Engineer: A lone arginine stands out among the glutamates and hydrophobic residues of this site on TsaE, a tRNA threonylcarbamoyladenosine biosynthesis protein from a Saprospiraceae bacterium.

The target sequence is: MESDLTFYARESDLDSVAKNILDKMLPPAILLLYGEMGAGKTTFTKAICRALGCEDEASSPSFSIISIYNTSHKLYGIKQVVHMDLFRLRSSAELRELGMEEYLFGDYFCIVEWPDLIKPLLKEQEFVELCIEVQNPELRVFHLKK

The starting 78-residue minibinder is: PEGRTFASAAEERAYRRRVHRDLVDLQYAAQDALKSGALNEAEARRELFRRFEEIFGGPISPRERRRAGFLFRIVLAQ

Structure prediction before any mutation:
């Protein structure tokens, strides 16, 4: 059953929001992250990584597109977080060479920024959507759609 | 969940690279079959899934089936 949740957050609230979102997802999971440039997608990704006990980037199998981080806590049974930033991709043909399906459907927690190109390729039950809206310079509104 | 074990990290990396290359080749083959008309969409999907099982060496898990479906949807999006 899908449900929508809204969180209001300043930067100091991001760790708490990240933990709340993780508690509502079943790992392994795919989180599609939406928001305009500067909305805080990467900053929030770091908050998720902190909540999972991630260390420095372990590897980057696709330069600047896919980054893999090892978790130190095994919280939720997750051993690795995979961050994908699809901003520069322009077509489905480019997806073919990335091998991203190995990560999307493996034992990973996947965070995908700029996910428009891959959303139509996923089934609704395979992902959770999070939209970050800028309400003012100090306040973000997080819309979680399951 | 599906689990494979490897004698070393190097062996695992080699396996992952081989699988990746095979899956890329499989996607191009499916695309070519569709564009040429040698296979219709249903036939191309069945062939892609059959080849997917061969690449992994046997029946695929529900998770691997989702991978195959995602790959086929990439092929269709061309």
């Amino acid at each position: 059953m899908e449900s929508d949740l809204t969180f209001y957050a300043r930067e100091s609230d991001l760790d708490s929001v990240a933990k709340n979102i993780l508690d509502k997802m079943l790992p392994p999971a795919i989180l599609l992250l939406y928001g305009e440039m500067g909305a805080g997608k990467t900053t929030f990704t770091k908050a998720i990584c902190r909540a999972l006990g991630c260390e420095d980037e372990a590897s980057s199998p696709s330069f600047s597109i896919i980054s893999i981080y090892n978790t130190s806590h095994k919280l939720y049974g997750i051993k690795q977080v995979v961050h994908m930033d699809l901003f520069r991709l322009r077509s489905s043909a480019e997806l073919r060479e990335l091998g991203m399906e190995e990560y999307l459907f493996g034992d990973y927690f996947c965070i995908v920024e700029w996910p428009d190109l891959i959303k139509p390729l996923l089934k609704e039950q395979e992902f959770v959507e999070l939209c970050i809206e800028v309400q003012n310079p100090e306040l973000r509104v997080f819309h979680l759609k399951k | 969940p599906e689990g494979r074990t490897f004698a070393s990290a190097a062996e695992e990396r080699a396996y992952r690279r081989r699988v990746h290359r095979d899956l890329v080749d499989l996607q191009y083959a499916a695309q070519d079959a569709l564009k040429s008309g040698a296979l219709n969409e249903a036939e191309a999907r069945r062939e892609l899934f059959r080849r997917f099982e061969e690449i992994f060496g046997g029946p695929i898990s529900p998770r691997e089936r989702r991978r195959a479906g995602f790959l086929f949807r990439i092929v269709l999006a061309q």

Analyst: Every structure and binding effect here is computed rather than measured. Each trial makes substitutions in the incumbent, the best binder so far. The starting design meets the target mainly through its first and third helices.

Engineer: Is my colleague right that Tyr28Phe with Arg63Gln binds more poorly than the starting design?

Analyst: Yes, predicted binding is far weaker. In the binder's first helix, Phe28 still rests on target Arg96 but lacks the hydroxyl that bonds to target Glu97. In the third, Gln63 touches target Phe105 but loses the hydrogen bond to its backbone, the Gly106 contact and the Asp107 salt bridge. Either substitution could be responsible, and neither is kept.

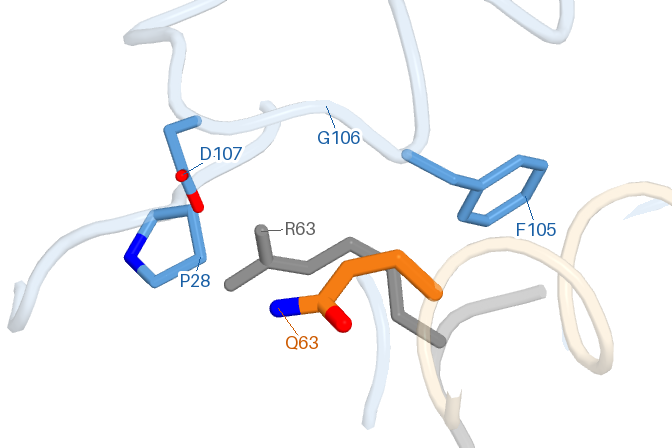
Arg63Gln beside target Phe105, Gly106 and Asp107, with the old side chain gray, the new one orange and target residues blue. Each close-up shows one of several predicted models, with close polar atoms joined by dashes; the description keeps to bonds found in a majority of the models.

Engineer: Tell me whether Ile74Lys gains or loses affinity.

Analyst: It loses a great deal of predicted affinity. Ile74, in the binder's third helix, lies against target Leu95, and the lysine variant has no reliable bound arrangement. A charge probably suits this hydrophobic contact poorly.

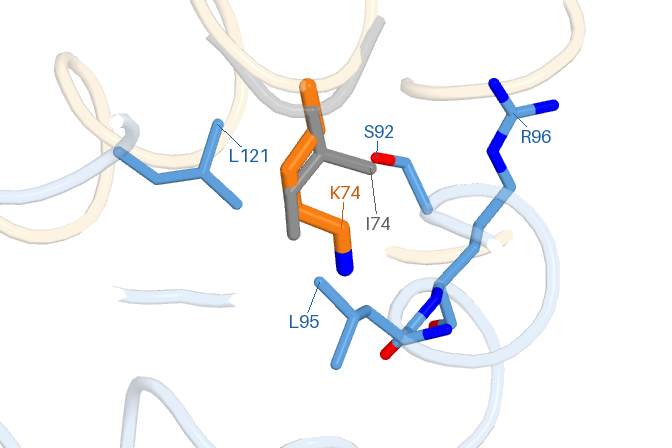
Ile74Lys overlaid on the earlier pose, near target Leu95, Arg96 and Leu121.

Engineer: After Thr5Lys and Glu41Arg, how well does the binder bind?

Analyst: About as well as before, by prediction, so the incumbent stays. These positions, in a loop and the second helix, make no lasting target contact before or after.

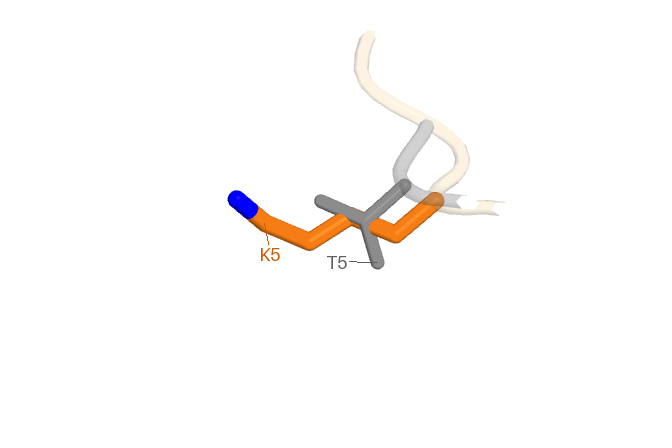
Thr5Lys, with no target residue close enough to draw.

Engineer: Is Arg73Glu predicted to strengthen or weaken binding?

Analyst: Neither; predicted binding stays about the same, and it is not adopted. Arg73, in the binder's third helix, rests on target Leu121 and hydrogen-bonds to its backbone, but sits near the target's positive Lys123. Glutamate only grazes Leu121. Binder Arg66 takes over the backbone bond and the proximity to Lys123, and gains a salt bridge to target Glu126, which may compensate.

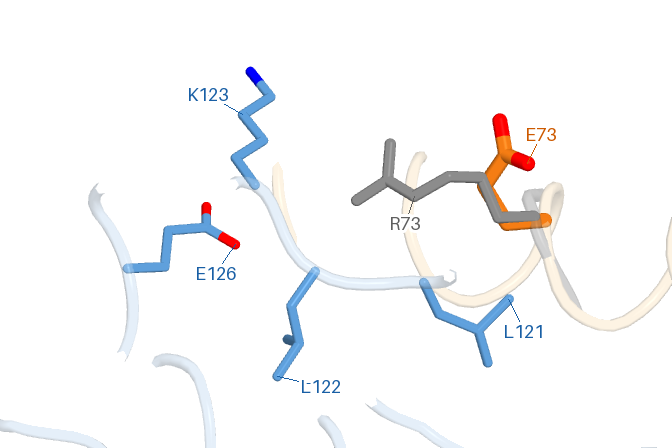
Arg73Glu with target Leu121, Leu122, Lys123 and Glu126.

Engineer: True or false: Leu71Glu with Val75Pro strengthens binding.

Analyst: False; modelled binding gets far weaker, with no dependable placement. In the binder's third helix, Leu71 lies against target Glu101 and Val75 skims target Arg96. Glutamate would put like charges together, while proline can disrupt a helix. Either might explain the loss.

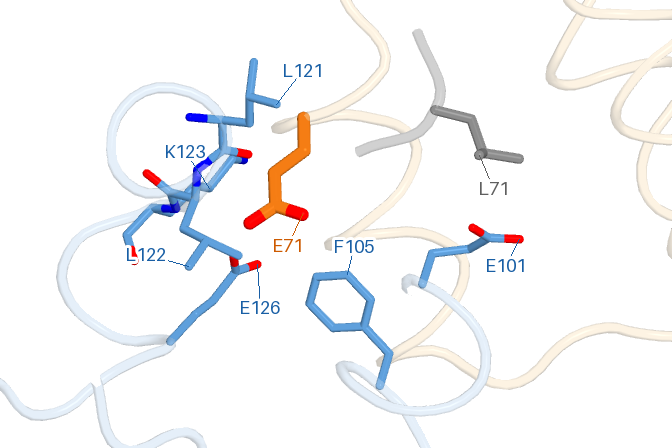
Leu71Glu overlaid on the earlier pose, with target Glu101, Phe105 and Leu121.

Engineer: I'm curious whether Arg67Phe leaves the target bound more firmly.

Analyst: No, far less firmly in the prediction. Arg67, in the binder's third helix, lies along target Glu101, Glu102 and Phe105 and forms a salt bridge with Glu101. The variant cannot be placed reliably, plausibly because an aromatic ring cannot replace that charge pairing.

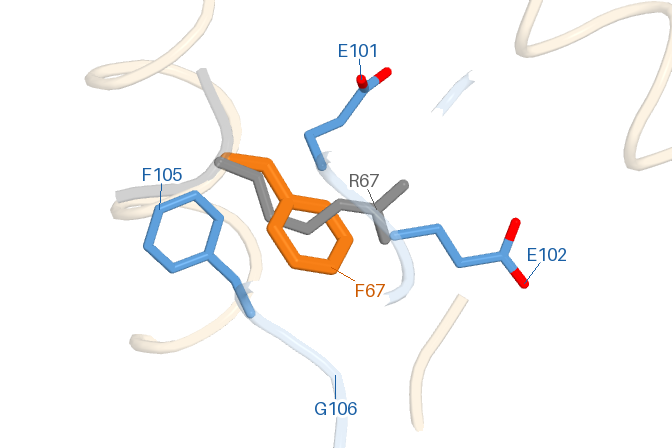
Arg67Phe with target Glu101, Glu102, Phe105 and Gly106.

Engineer: My colleague expects Arg66Ile with Leu71Gln to bind more poorly than the incumbent. Do you agree?

Analyst: Yes, predicted binding is much poorer. In the binder's third helix, Ile66 keeps the contact with target Phe105 but loses Glu126, and Gln71 hardly reaches target Glu101. Binder Arg67 also loses its salt bridge to Glu101, although binder Arg73 gains one to Glu126. Disruption around Glu101 may matter, but the substitutions cannot be separated.

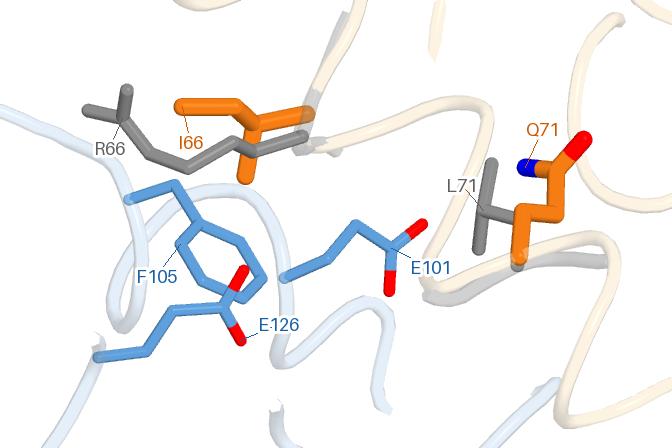
Arg66Ile and Leu71Gln with target Glu101, Phe105 and Glu126.

Engineer: Does Tyr28Leu with Arg63Val gain or lose affinity?

Analyst: It loses predicted affinity. Binder Leu28 lacks the bond to target Glu97 and only brushes Arg96. Binder Val63 touches target Phe105 but gives up the backbone bond, Gly106 and the Asp107 salt bridge. Binder Gln31, Ile74 and Gln78 lose contacts too, while Arg73 gains a bridge to target Glu126. Both trials at this pair of positions remove the same polar bonds, suggesting that some of them matter.

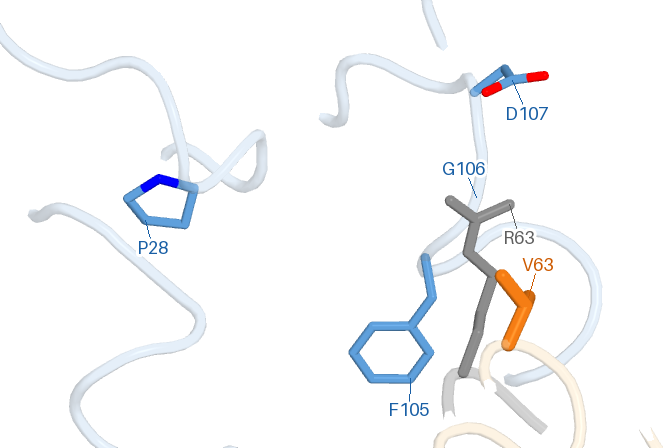
Arg63Val with target Pro28, Phe105, Gly106 and Asp107.

Engineer: How well does the binder bind after Val75Asp?

Analyst: Far less well, the prediction says, and no trustworthy pose emerges. Binder Val75 only skims target Arg96, so its contacts do not explain the drop. Aspartate's poor fit in helices is one possibility.

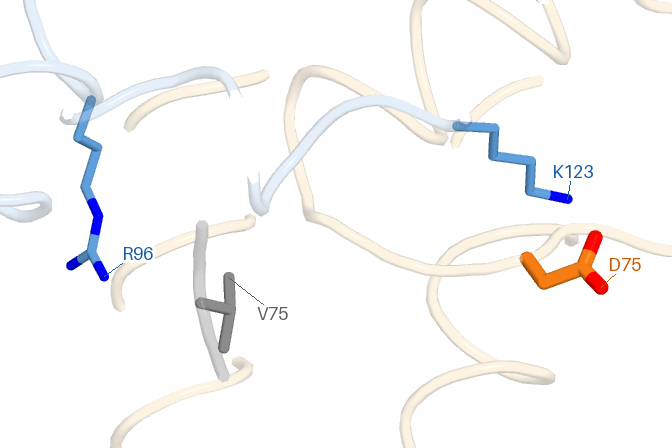
Val75Asp overlaid on the earlier pose, with target Arg96 and Lys123.

Engineer: Is Arg73Leu with Gln78Asn expected to strengthen or weaken binding?

Analyst: Neither; predicted binding is comparable, so the starting design remains the incumbent. Binder Leu73 still touches target Leu121, while the backbone bond passes to binder Arg66. At the binder's tip, Asn78 keeps the contacts with target Ala93 and Arg96 and adds hydrogen bonds to Ser92 and the Ala93 backbone. Extra bonds need not bring a net gain.

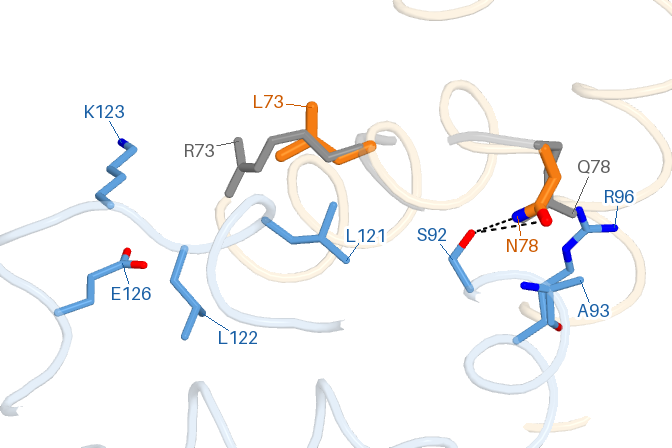
Gln78Asn and Arg73Leu with target Ser92, Ala93, Arg96 and Leu121.

Engineer: True or false: Arg67Trp with Arg73Trp strengthens binding.

Analyst: False; computed binding is far weaker, and the placement is uncertain. Tryptophan cannot reproduce binder Arg67's salt bridge to target Glu101. Binder position 73, beside target Leu121, tolerates other replacements, so position 67 is the likelier cause, though bulk at either could hurt.

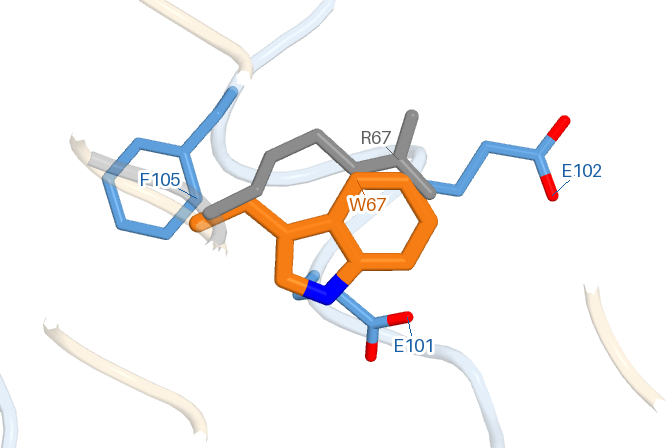
Arg67Trp overlaid on the earlier pose, with target Glu101, Glu102 and Phe105.

Engineer: I wonder whether Gln27Ile holds the target more firmly than the incumbent does.

Analyst: Yes, more firmly by prediction, and it becomes the incumbent. This first-helix position rests on target Arg96 before and after, but isoleucine may better suit the arginine's hydrocarbon stem. Binder Tyr28 also gains packing against target Glu97, and binder Gln78 bonds to the backbone of target Ser92.

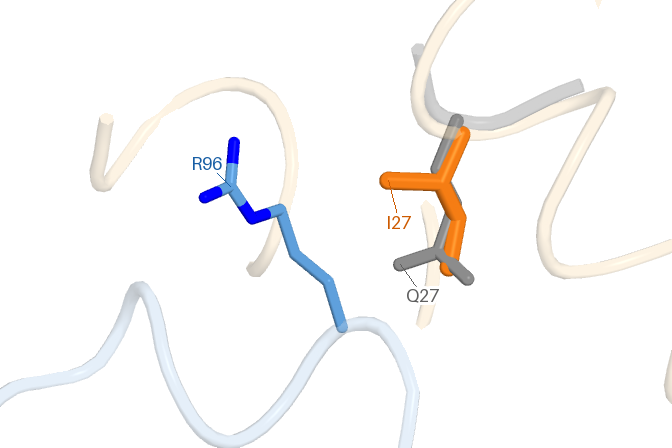
Gln27Ile beside target Arg96.

Engineer: Is it true, as my colleague thinks, that adding Gln31Glu and Leu48Phe makes binding poorer?

Analyst: No, predicted binding is stronger, and both join Gln27Ile in the incumbent. In the binder's first helix, position 31 trades a hydrogen bond to target Arg96 for packing and a salt bridge. Binder Phe70 gains target Ile118, and binder Gln78 swaps its bond to the target's Ser92 backbone for one to Arg96. Position 48, in the second helix, has no stable target contact either way. The charge pair is the likelier explanation, but it is not tested alone.

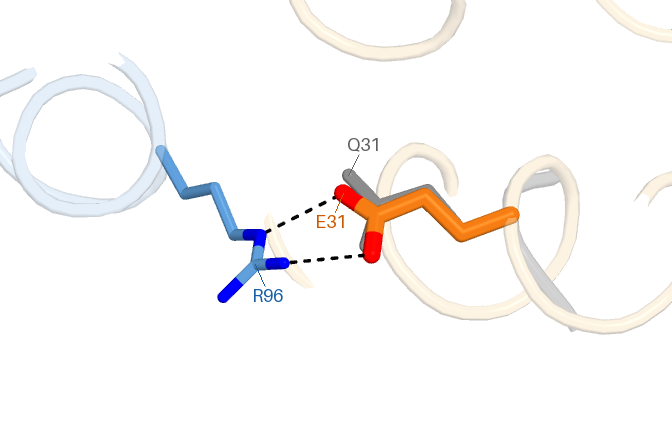
Gln31Glu beside target Arg96.

Engineer: Tell me whether affinity rises or falls with Phe70Ala.

Analyst: Predicted affinity falls sharply. Phe70, in the binder's third helix, nestles among target Met100, Glu101, Leu104, Phe105, Ile118, Leu121 and Leu122. Alanine probably leaves this largely hydrophobic pocket unfilled, and no convincing complex forms in the model.

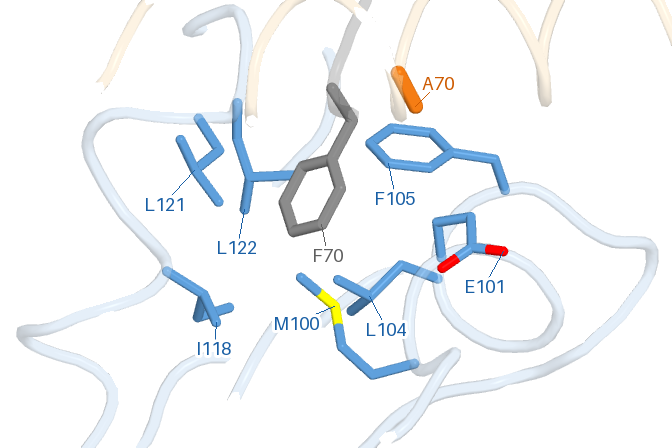
Phe70Ala with target Met100, Leu104, Phe105, Ile118, Leu121 and Leu122.

Engineer: After Ile74Asn, how good is binding?

Analyst: It is expected to be far worse, with no settled pose. Neutral, polar asparagine fares like lysine, suggesting that the contact with target Leu95 needs a hydrophobic partner.

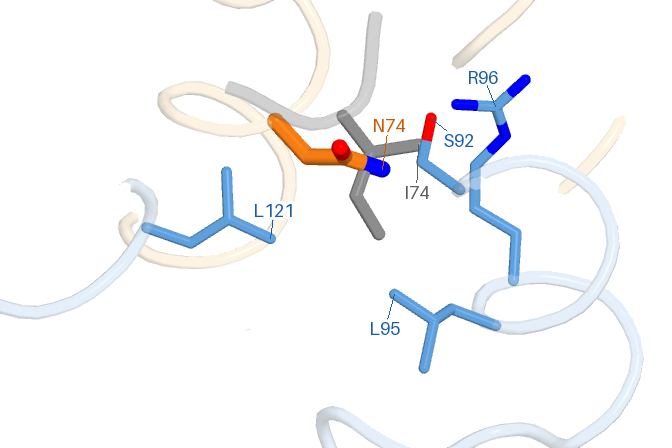
Ile74Asn with target Ser92, Leu95, Arg96 and Leu121.

Engineer: Is Ala77Val with Gln78Lys predicted to strengthen or weaken binding?

Analyst: It is predicted to weaken it. Val77, ending the binder's third helix, presses on target Ser92, which alanine only grazes. However, binder Lys78 loses glutamine's contacts with target Ser92, Ala93 and Arg96, and binder Glu31 and Phe70 lose some packing. Repulsion from Arg96 is plausible, though valine may contribute.

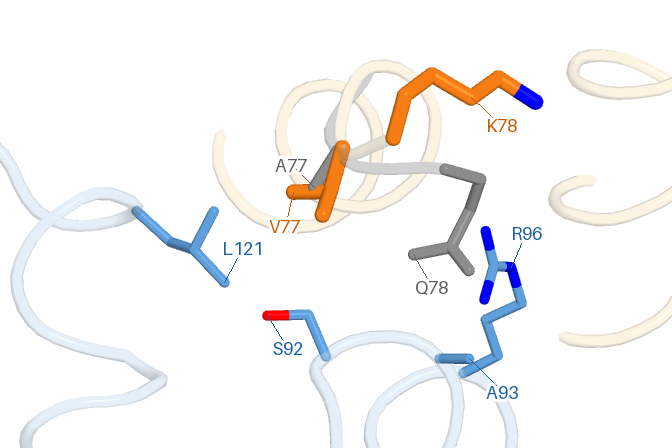
Gln78Lys and Ala77Val with target Ser92, Ala93 and Arg96.

Engineer: True or false: Val24Leu with Phe70Ile strengthens binding.

Analyst: False; modelled binding is much weaker, and the binder shifts. Its first-helix position 24 leaves target Glu97 and just brushes target Ile66. Binder Ile70 sits outside the pocket, against target Glu94, Glu97 and Leu98, while binder His20, Arg66 and Arg67 lose contacts. Losing the ring may dislodge the binder, but so might the larger leucine.

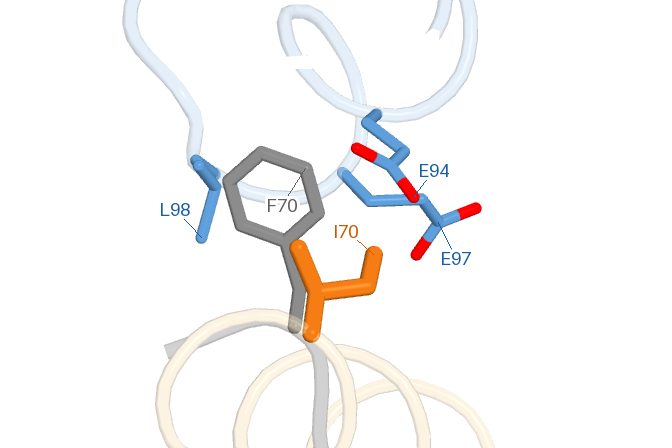
Phe70Ile with target Glu94, Glu97 and Leu98, the old binder overlaid on the new pose.

Engineer: I'm curious whether Gln78Val gives a firmer hold.

Analyst: No, the predicted hold is about as firm, so glutamine stays. Valine lies against target Ser92 and Arg96 without glutamine's hydrogen bonds or Ala93 contact, and binder Arg66 leaves target Glu126. Those terminal bonds appear dispensable.

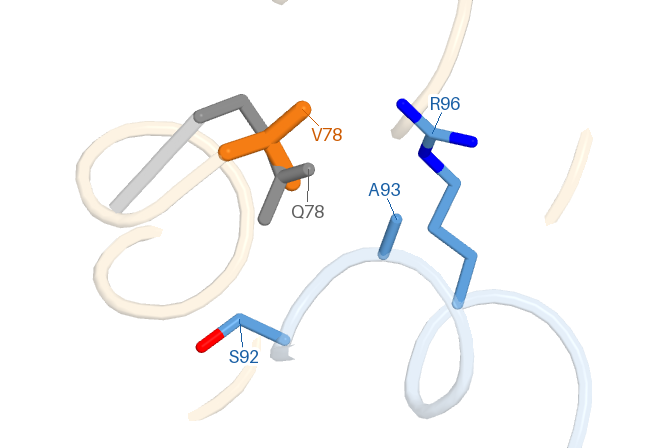
Gln78Val with target Ser92, Ala93 and Arg96.

Engineer: My colleague thinks Arg73Glu weakens binding in the present incumbent. Is that so?

Analyst: No, predicted binding is comparable, and the incumbent stands. Glutamate again nearly loses target Leu121, while binder Arg66 picks up the backbone bond and a salt bridge to target Glu126, possibly compensating. Binder Phe70 loses target Ile118 without evident cost.

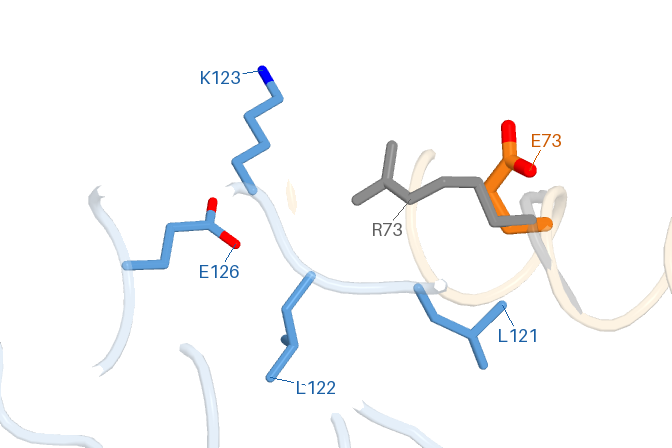
Arg73Glu beside target Leu121, Leu122, Lys123 and Glu126.

Engineer: Which design is best overall?

Analyst: The one carrying Gln27Ile, Gln31Glu and Leu48Phe. It is predicted to bind far better than the start, with a confidently modelled interface.

Its sequence is: PEGRTFASAAEERAYRRRVHRDLVDLIYAAEDALKSGALNEAEARREFFRRFEEIFGGPISPRERRRAGFLFRIVLAQ

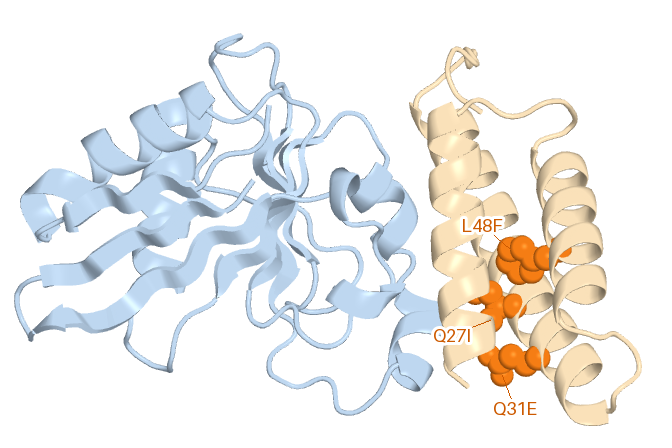
The final complex, with the target pale blue, the binder pale orange and the side chains changed from the start as orange spheres.

Engineer: What does this target want from a binder?

Analyst: The predictions favor a hydrophobic center flanked by matched charges. On the binder's third helix, that means aromatic Phe70 in the pocket, nonpolar Ile74 against target Leu95, and positive Arg67 against target Glu101. On the first, they favor surrounding target Arg96 with hydrophobic Ile27 and, probably, acidic Glu31. Paired substitutions give less direct support for keeping binder Tyr28, Arg63 and Leu71, while positions 73 and 78 tolerate several side chains.

They argue against shrinking binder position 70, polar residues at 74, aromatics at 67 and aspartate at 75. Less certainly, they disfavor proline in the third helix, polar residues at 71 and a positive charge at 78, beside target Arg96.